Tuning a minibinder against a Tc1-like transposase DDE domain

The chemical problem at this site is that nonpolar side chains lie among polar groups and exposed loop backbone, so a binder must cover the former without stripping the latter of hydrogen-bond partners. The target is a bacterial Tc1-like transposase DDE domain-containing protein, and the binder is a helical miniprotein of 72 residues. Nothing here is measured: structures and effects on binding are all a model's predictions.

Target sequence: MVSRYAADIELALTKSPVVISHQFQLTLTSSTTGYIEVLVLFQNGSKLSVFEFLRYSNTAVSREKYRYQFMNSKDQEIFRYDNAPHHKSVSSFPHHKHIENKVYDSIAPSLTEVLKEAECQILGLPLK

Starting binder: SLEERLAAFEKHKGPLEELLEKIEKAKSAEEKIEVLQNSEIFKKTKDPVVKEMLKNLEKFLKEWEEYEKKKN

The predicted pose of the binder on its target:
């Protein structure tokens, strides 16, 4: 199940119109846990850093922890999604989004949704 | 193959960066599609990796244009 989860991520990156390269690693830490690290390079020099800690079985994969960070070509953070327990005051705790050092409520996004947000930033399209 | 995509990007970097900038600055999905379709690299490239990259970009923009039309 987890290897298919990882393959779906690689497929999404390949389908993107603006991804030009990536570094992808899946590390298994037990029979039921592992993590994914991805660094995505986009055509305009921006980057998406992906971390997911996974708990899995033969039938299911659960994303227990995540961090998605989109940066411009100067490595300045444009936005970040994570569920780290540092911002207990937001109603979506532990899930939250950072935009320019401010913290907002957020539903836990899929990596595909984060990728689409990055693509819209790059192409100058409004996120809907 | 993203490795092939990086190699193709490095070969065509100037024209591809210029195209992406023009697309980003265009105001609507329809205008962005026109910028893409009228570009020399879209019309004339013989590099199959670049062709695929630009076809994927065209598809993305057309899906967005269709979404915008349905909202109106």
């Amino acid at each position: 199940m987890v290897s298919r989860y990882a393959a779906d991520i690689e497929l999404a990156l390949t389908k993107s119109p603006v991804v030009i390269s990536h570094q992808f690693q899946l590390t298994l830490t037990s029979s039921t846990t592992g993590y994914i690290e991805v660094l995505v390079l986009f055509q305009n020099g921006s980057k998406l850093s992906v971390f997911e800690f996974l708990r899995y079985s033969n039938t299911a994969v659960s994303r227990e922890k995540y961090r998605y960070q989109f940066m411009n070509s100067k490595d300045q953070e444009i936005f970040r999604y994570d569920n780290a327990p540092h911002h207990k005051s937001v109603s979506s705790f532990p899930h939250h989004k950072h935009i320019e050092n401010k913290v907002y409520d957020s539903i836990a996004p899929s990596l595909t949704e984060v990728l689409k947000e990055a693509e819209c930033q790059i192409l100058g399209l409004p996120l809907k | 193959s993203l490795e092939e995509r990086l190699a193709a990007f490095e070969k065509h970097k100037g024209p591809l960066e210029e195209l992406l900038e023009k697309i980003e600055k265009a105001k609507s999905a329809e205008e962005k599609i026109e910028v893409l379709q009228n570009s020399e690299i879209f019309k004339k490239t013989k590099d199959p990796v670049v062709k695929e990259m630009l076809k994927n970009l065209e598809k993305f923009l057309k899906e967005w244009e269709e979404y915008e039309k349905k909202k109106n």

Each mutant is built on the running best, initially the starting binder, and its changes carry forward only if it improves on that design.

1. In the R5H+N56D mutant, the predicted interaction with the target is greatly weakened. Binder Arg5, on helix 1, normally hydrogen-bonds to the target backbone at Thr14, Ser16 and Val19, while Asn56, on helix 4, rests against target Pro17. The mutant cannot be placed reliably, so its contacts are unknown. Histidine is plausibly too short to span that loop, though the aspartate may share the blame.

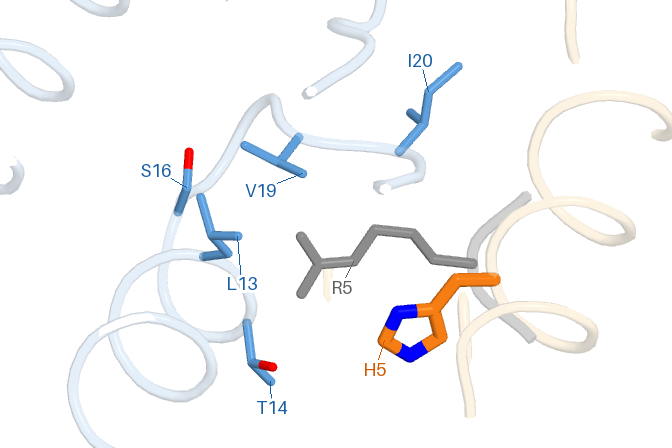
R5H laid onto the earlier pose, with the old side chain gray, the new one orange, and target Thr14, Ser16 and Val19 blue. In every panel, a dashed line is a polar contact in that particular model; the text goes by what most predictions agree on, which may be fewer bonds.

2. If the binder undergoes F9E+E24F+N56W, its complex is predicted to form less readily. Binder Phe9 covers target Ile20 and Gln43, whereas glutamate there finds no lasting partner, and binder Leu2 also loses much of its packing. The new Phe24 reaches target Gly124 as well as Leu123, and Trp56 stays on target Pro17. The losses early in helix 1 seem to outweigh those contacts.

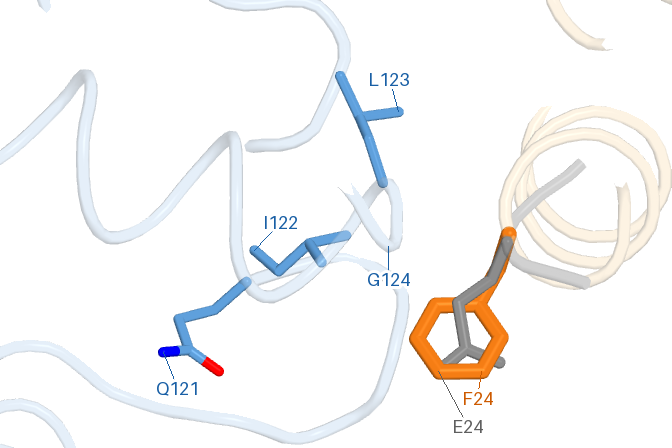
E24F beside target Ile122, Leu123 and Gly124.

3. With R5H+F9L+L61I, predicted binding weakens. Of the arginine's target partners, binder His5 keeps only Thr14, and Leu9 merely grazes target Val19 and Gln43. Binder position 61 is marginal with either side chain. Both helix 1 changes shorten a contacting residue, which probably explains the decline, but their effects cannot be separated.

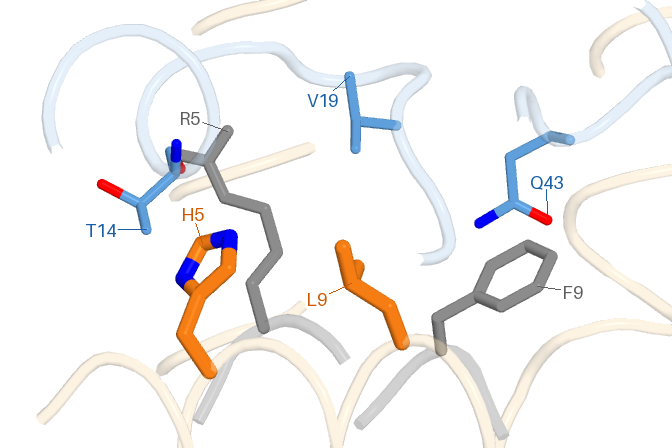
R5H+F9L near target Thr14, Val19 and Gln43, with the old binder laid onto the new pose.

4. If the binder takes on L2D+E17G+K32L, its engagement is expected to be severely impaired. No dependable bound arrangement emerges, leaving only the old contacts to reason from. Aspartate puts a charge where binder Leu2 meets target Leu13, Thr14, Val19 and His22. Leucine lacks the amine that lets Lys32, on binder helix 2, bond to the target backbone at Leu123 and Gly124. Glycine may also loosen helix 1.

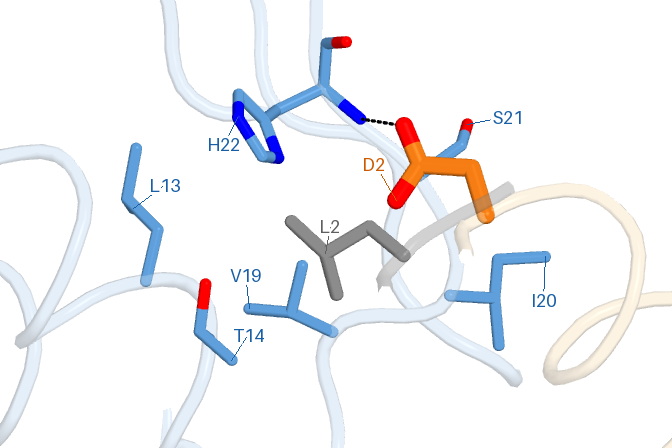
L2D among target Leu13, Thr14, Val19 and His22.

5. Mutant R5K is modelled as a compromised binder. Lysine still reaches the target backbone at Thr14, Ser16 and Val19, but it gives up the packing against target Ile20, and binder Leu2 leaves target Leu13. Since charge is conserved, arginine's length and flat guanidinium group appear to matter in their own right.

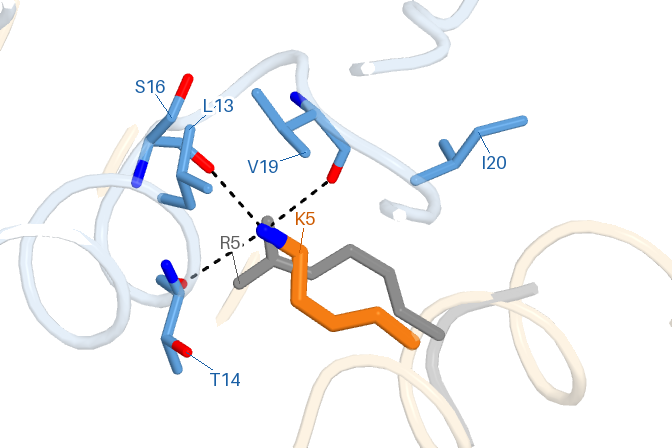
R5K with target Thr14, Ser16, Val19 and Ile20.

6. Computed for F60Y: tighter binding to the target. The ring, on helix 4, remains against target Pro17, Glu119, Leu123 and Leu125, and its new hydroxyl hydrogen-bonds to Glu119. Supplying a donor to that carboxylate while keeping the aromatic surface is the likely gain, despite some packing lost at binder positions 2, 5 and 56. This becomes the running best.

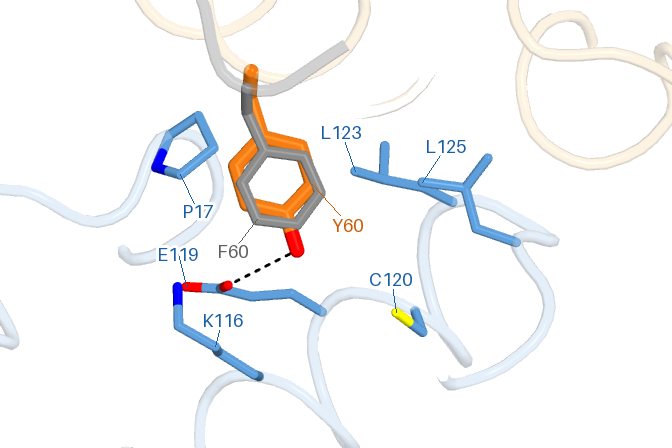
F60Y amid target Pro17, Glu119, Leu123 and Leu125.

7. In the L20R+Y60P mutant, the modelled interaction is sharply weakened. Binder Leu20 lies across target Gln43, Asn44 and Ile122, of which arginine retains only Asn44. Proline forfeits the hydrogen bond to target Glu119 and the ring's contacts with target Pro17 and Leu125. Lacking a backbone amide hydrogen, it probably disturbs helix 4 too.

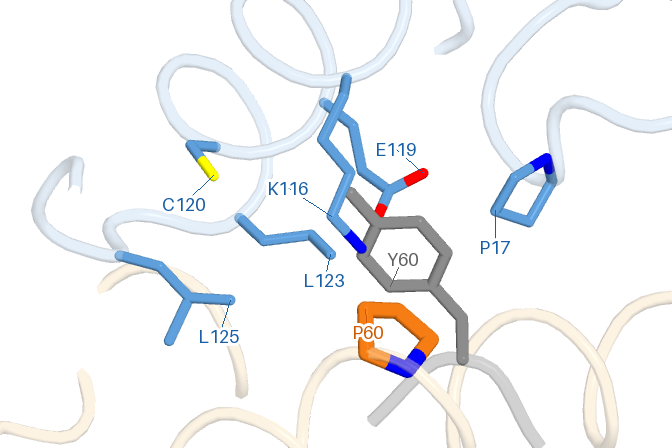
Y60P facing target Pro17, Glu119, Leu123 and Leu125.

8. If the binder undergoes L2Q+E24K, its complex is predicted to form more readily. Where Leu2 offered only packing, binder Gln2 hydrogen-bonds to both backbone and side chain of target His22 and sits against Ser21. Binder Arg5 trades its earlier bonds for the backbone of target Ile20, and Phe9 gains target Leu41. Lys24 touches target Leu123 as the glutamate did. A better fit along the target strand seems responsible, although the charge reversal may contribute. Both changes carry forward.

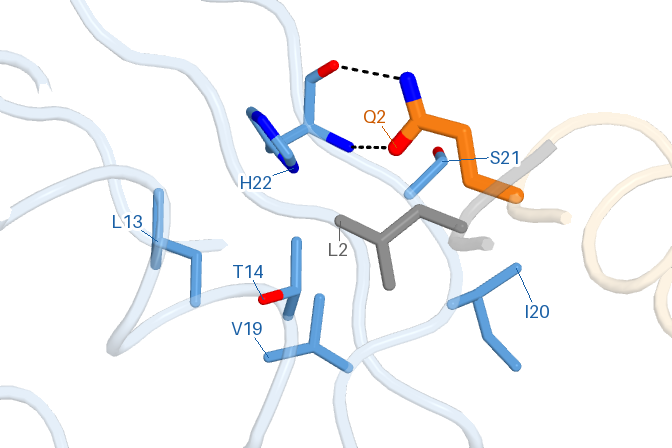
L2Q alongside target Val19, Ile20, Ser21 and His22.

9. With R5I+L20Q+I23L, predicted binding weakens considerably. Binder Ile5 touches target Ile20 but cannot replace the arginine's bond to its backbone, and Phe9 comes away from target Leu41. Binder Gln20 exchanges packing for hydrogen bonds to target Gln43 and the Ile122 backbone, while position 23 stays peripheral. Losing the arginine is a reasonable suspect, and the new bonds elsewhere do not rescue the mutant.

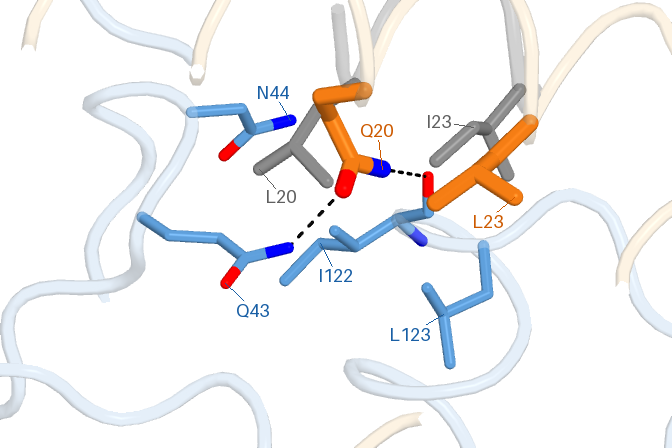
L20Q+I23L near target Gln43, Asn44, Ile122 and Leu123.

10. If the binder takes on Q2V+L20Y+L57Y, its engagement is expected to be badly impaired. The docking is too uncertain to read new contacts. Valine cannot make glutamine's hydrogen bonds to target His22, and the tyrosines may crowd the places where binder Leu20 meets target Gln43 and Asn44 and binder Leu57 meets target Leu123.

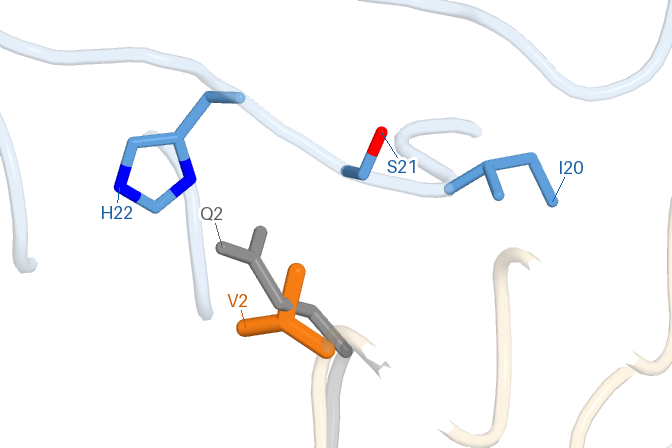
Q2V laid onto the earlier pose, by target Ile20, Ser21 and His22.

11. Mutant K24E+Y60F, which restores two starting residues, is modelled as a poorer binder. Binder Phe60 packs more broadly but has no hydroxyl for target Glu119, and Glu24 remains on target Leu123. Binder Arg5 also loses its bond to target Ile20. This fits a benefit from the tyrosine, without isolating the role of position 24.

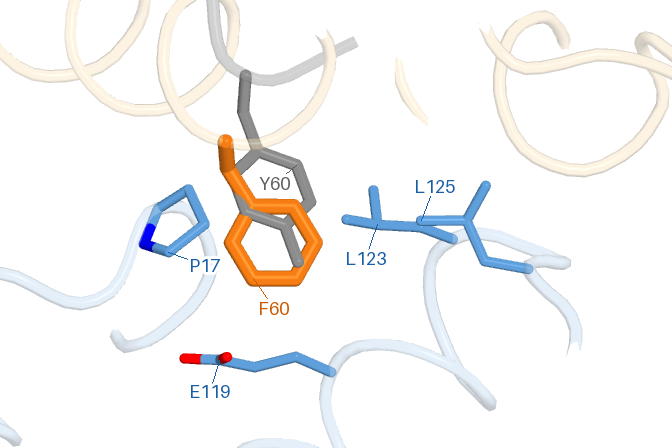
Y60F with target Pro17, Glu119, Leu123 and Leu125.

12. Computed for Y60R: essentially unaltered binding. Arginine keeps target Pro17 and turns the hydrogen bond with Glu119 into a salt bridge, but it leaves target Leu123 and approaches the positive charge of target Lys116. These effects presumably cancel, and the running best keeps its tyrosine.

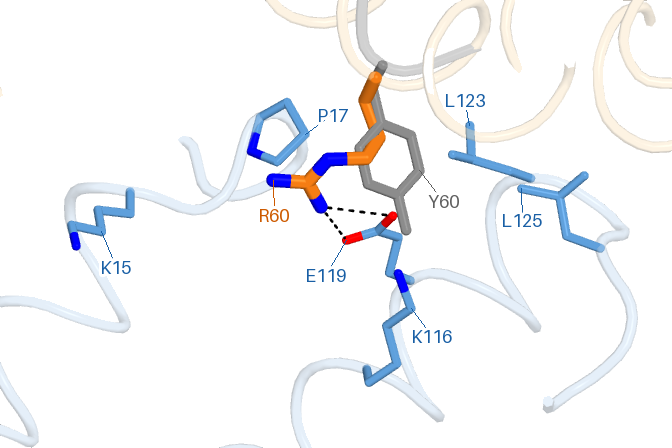
Y60R among target Pro17, Lys116, Glu119 and Leu123.

13. In the E17R mutant, the predicted interaction is roughly preserved. Either side chain leans on target Asn44, and the only added contact is between binder Tyr60 and target Leu125. Charge seems to count for little at this point on helix 1, and the change is not kept.

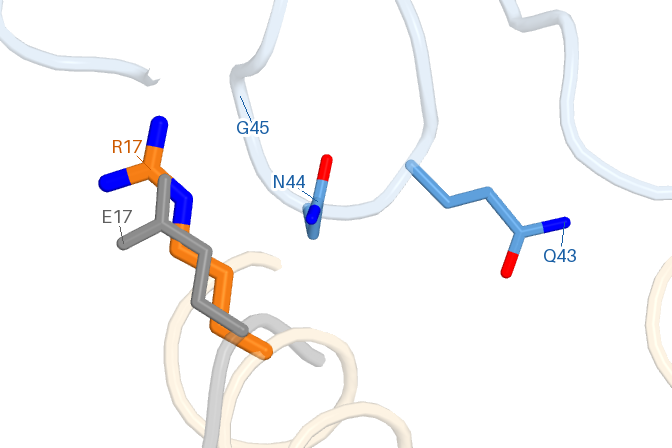
E17R beside target Gln43, Asn44 and Gly45.

14. If the binder undergoes E4A+E17F, its complex is predicted to form more readily. Binder Phe17 extends the contact from target Asn44 to Gly45, where the absence of a side chain can let a flat ring approach the backbone. Binder position 4 has no persistent contact before or after. The ring is thus the likelier contributor, though alanine could help by stabilizing the helix. Both join the running best.

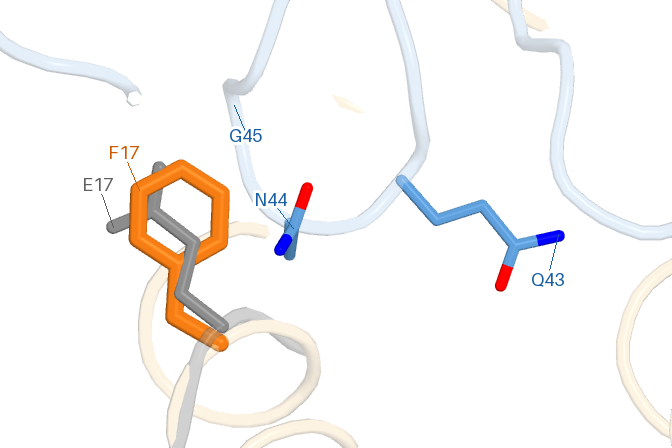
E17F beside target Gln43, Asn44 and Gly45.

15. With L20H+N56K+Y67W, predicted binding improves. Binder His20 keeps leucine's packing against target Gln43 and Asn44 and adds a hydrogen bond to Gln43. Where binder Asn56 only brushed target Pro17, lysine lies along target Lys15 and Pro17 and bonds to the backbone of Thr14, Lys15 and Ser16, the region binder Arg5 vacated. Trp67 takes over the contact with target Lys128. The new bonds plausibly outweigh the one lost between binder Tyr60 and target Glu119, but the three changes earn the credit as a set and carry forward together.

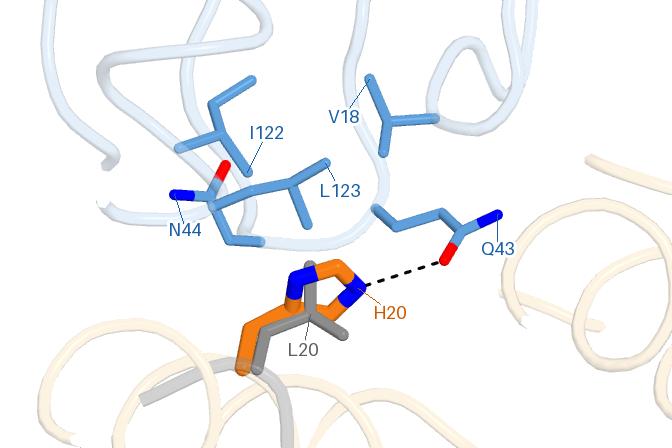
L20H near target Gln43, Asn44, Ile122 and Leu123.

16. If the binder takes on L16H+K32I+L57V, its engagement is expected to be strongly impaired. The mutant has no trustworthy placement. Isoleucine cannot reproduce the bonds from binder Lys32 to the backbone of target Leu123 and Gly124, and valine may fall short of Leu123. Binder Leu16 scarcely meets the target, so any cost there may be indirect.

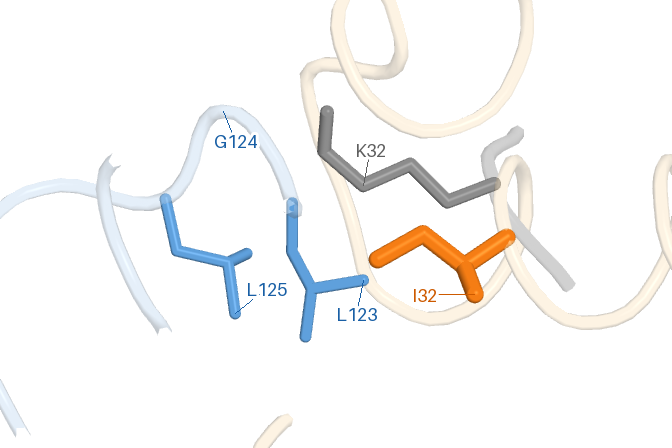
K32I laid onto the earlier pose, by target Leu123, Gly124 and Leu125.

17. Mutant H20K+I23F is modelled as a heavily compromised binder. Binder Lys20 loses target Gln43 and only skims Asn44, while Phe23 makes less contact with target Leu123 than the smaller isoleucine does. Binder Phe17 also lifts off target Asn44 and Gly45, suggesting that helix 1 is poorly seated. Recovering the bond from binder Tyr60 to target Glu119 does not compensate.

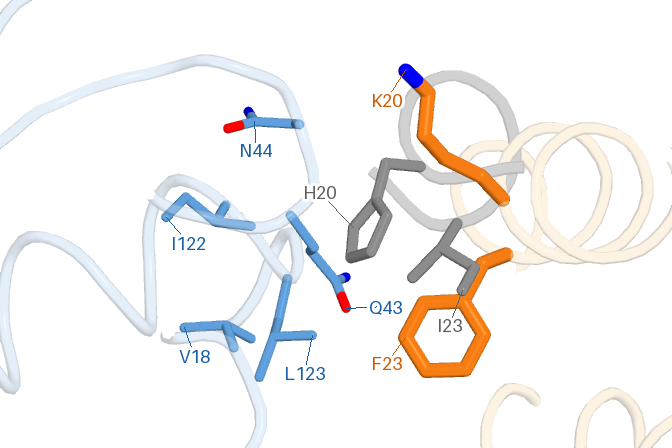
H20K+I23F with target Gln43, Asn44, Ile122 and Leu123.

The best design overall is mutant 15, which carries L2Q+E4A+E17F+L20H+E24K+N56K+F60Y+Y67W. It is predicted to bind far better than the starting binder, and its interface is modelled with confidence.

Final binder: SQEARLAAFEKHKGPLFELHEKIKKAKSAEEKIEVLQNSEIFKKTKDPVVKEMLKKLEKYLKEWEEWEKKKN

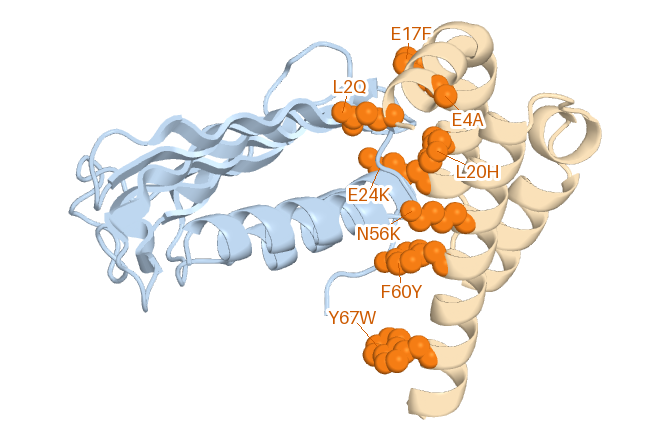
The final complex, with the target pale blue, the binder pale orange, and side chains that differ from the start as orange spheres.

The predictions favor a binder that reaches the target's exposed backbone with long hydrogen-bonding side chains: Gln2 and Arg5 for the target strand from Ile20 to His22, Lys56 for target Thr14 to Ser16, and Lys32 for target Leu123 and Gly124. They also favor rings along helix 1, with Phe9 over target Ile20 and Leu41, Phe17 over target Asn44 and Gly45, and His20 both packing and bonding at target Gln43.

At binder position 60, a large side chain with a polar tip is preferred, tyrosine and arginine doing about equally well, although the bond to target Glu119 is absent from the final model. Binder Ile23, Lys24 and Leu57 surround target Leu123, while Trp64, never varied, and Trp67 cover the target's C-terminal loop.

Most of these preferences are inferred from combined changes. With that caution, the predictions argue against replacing binder Arg5, even with lysine, removing the ring at 9, making 32 nonpolar, placing a long positive side chain at 20, or putting proline at 60.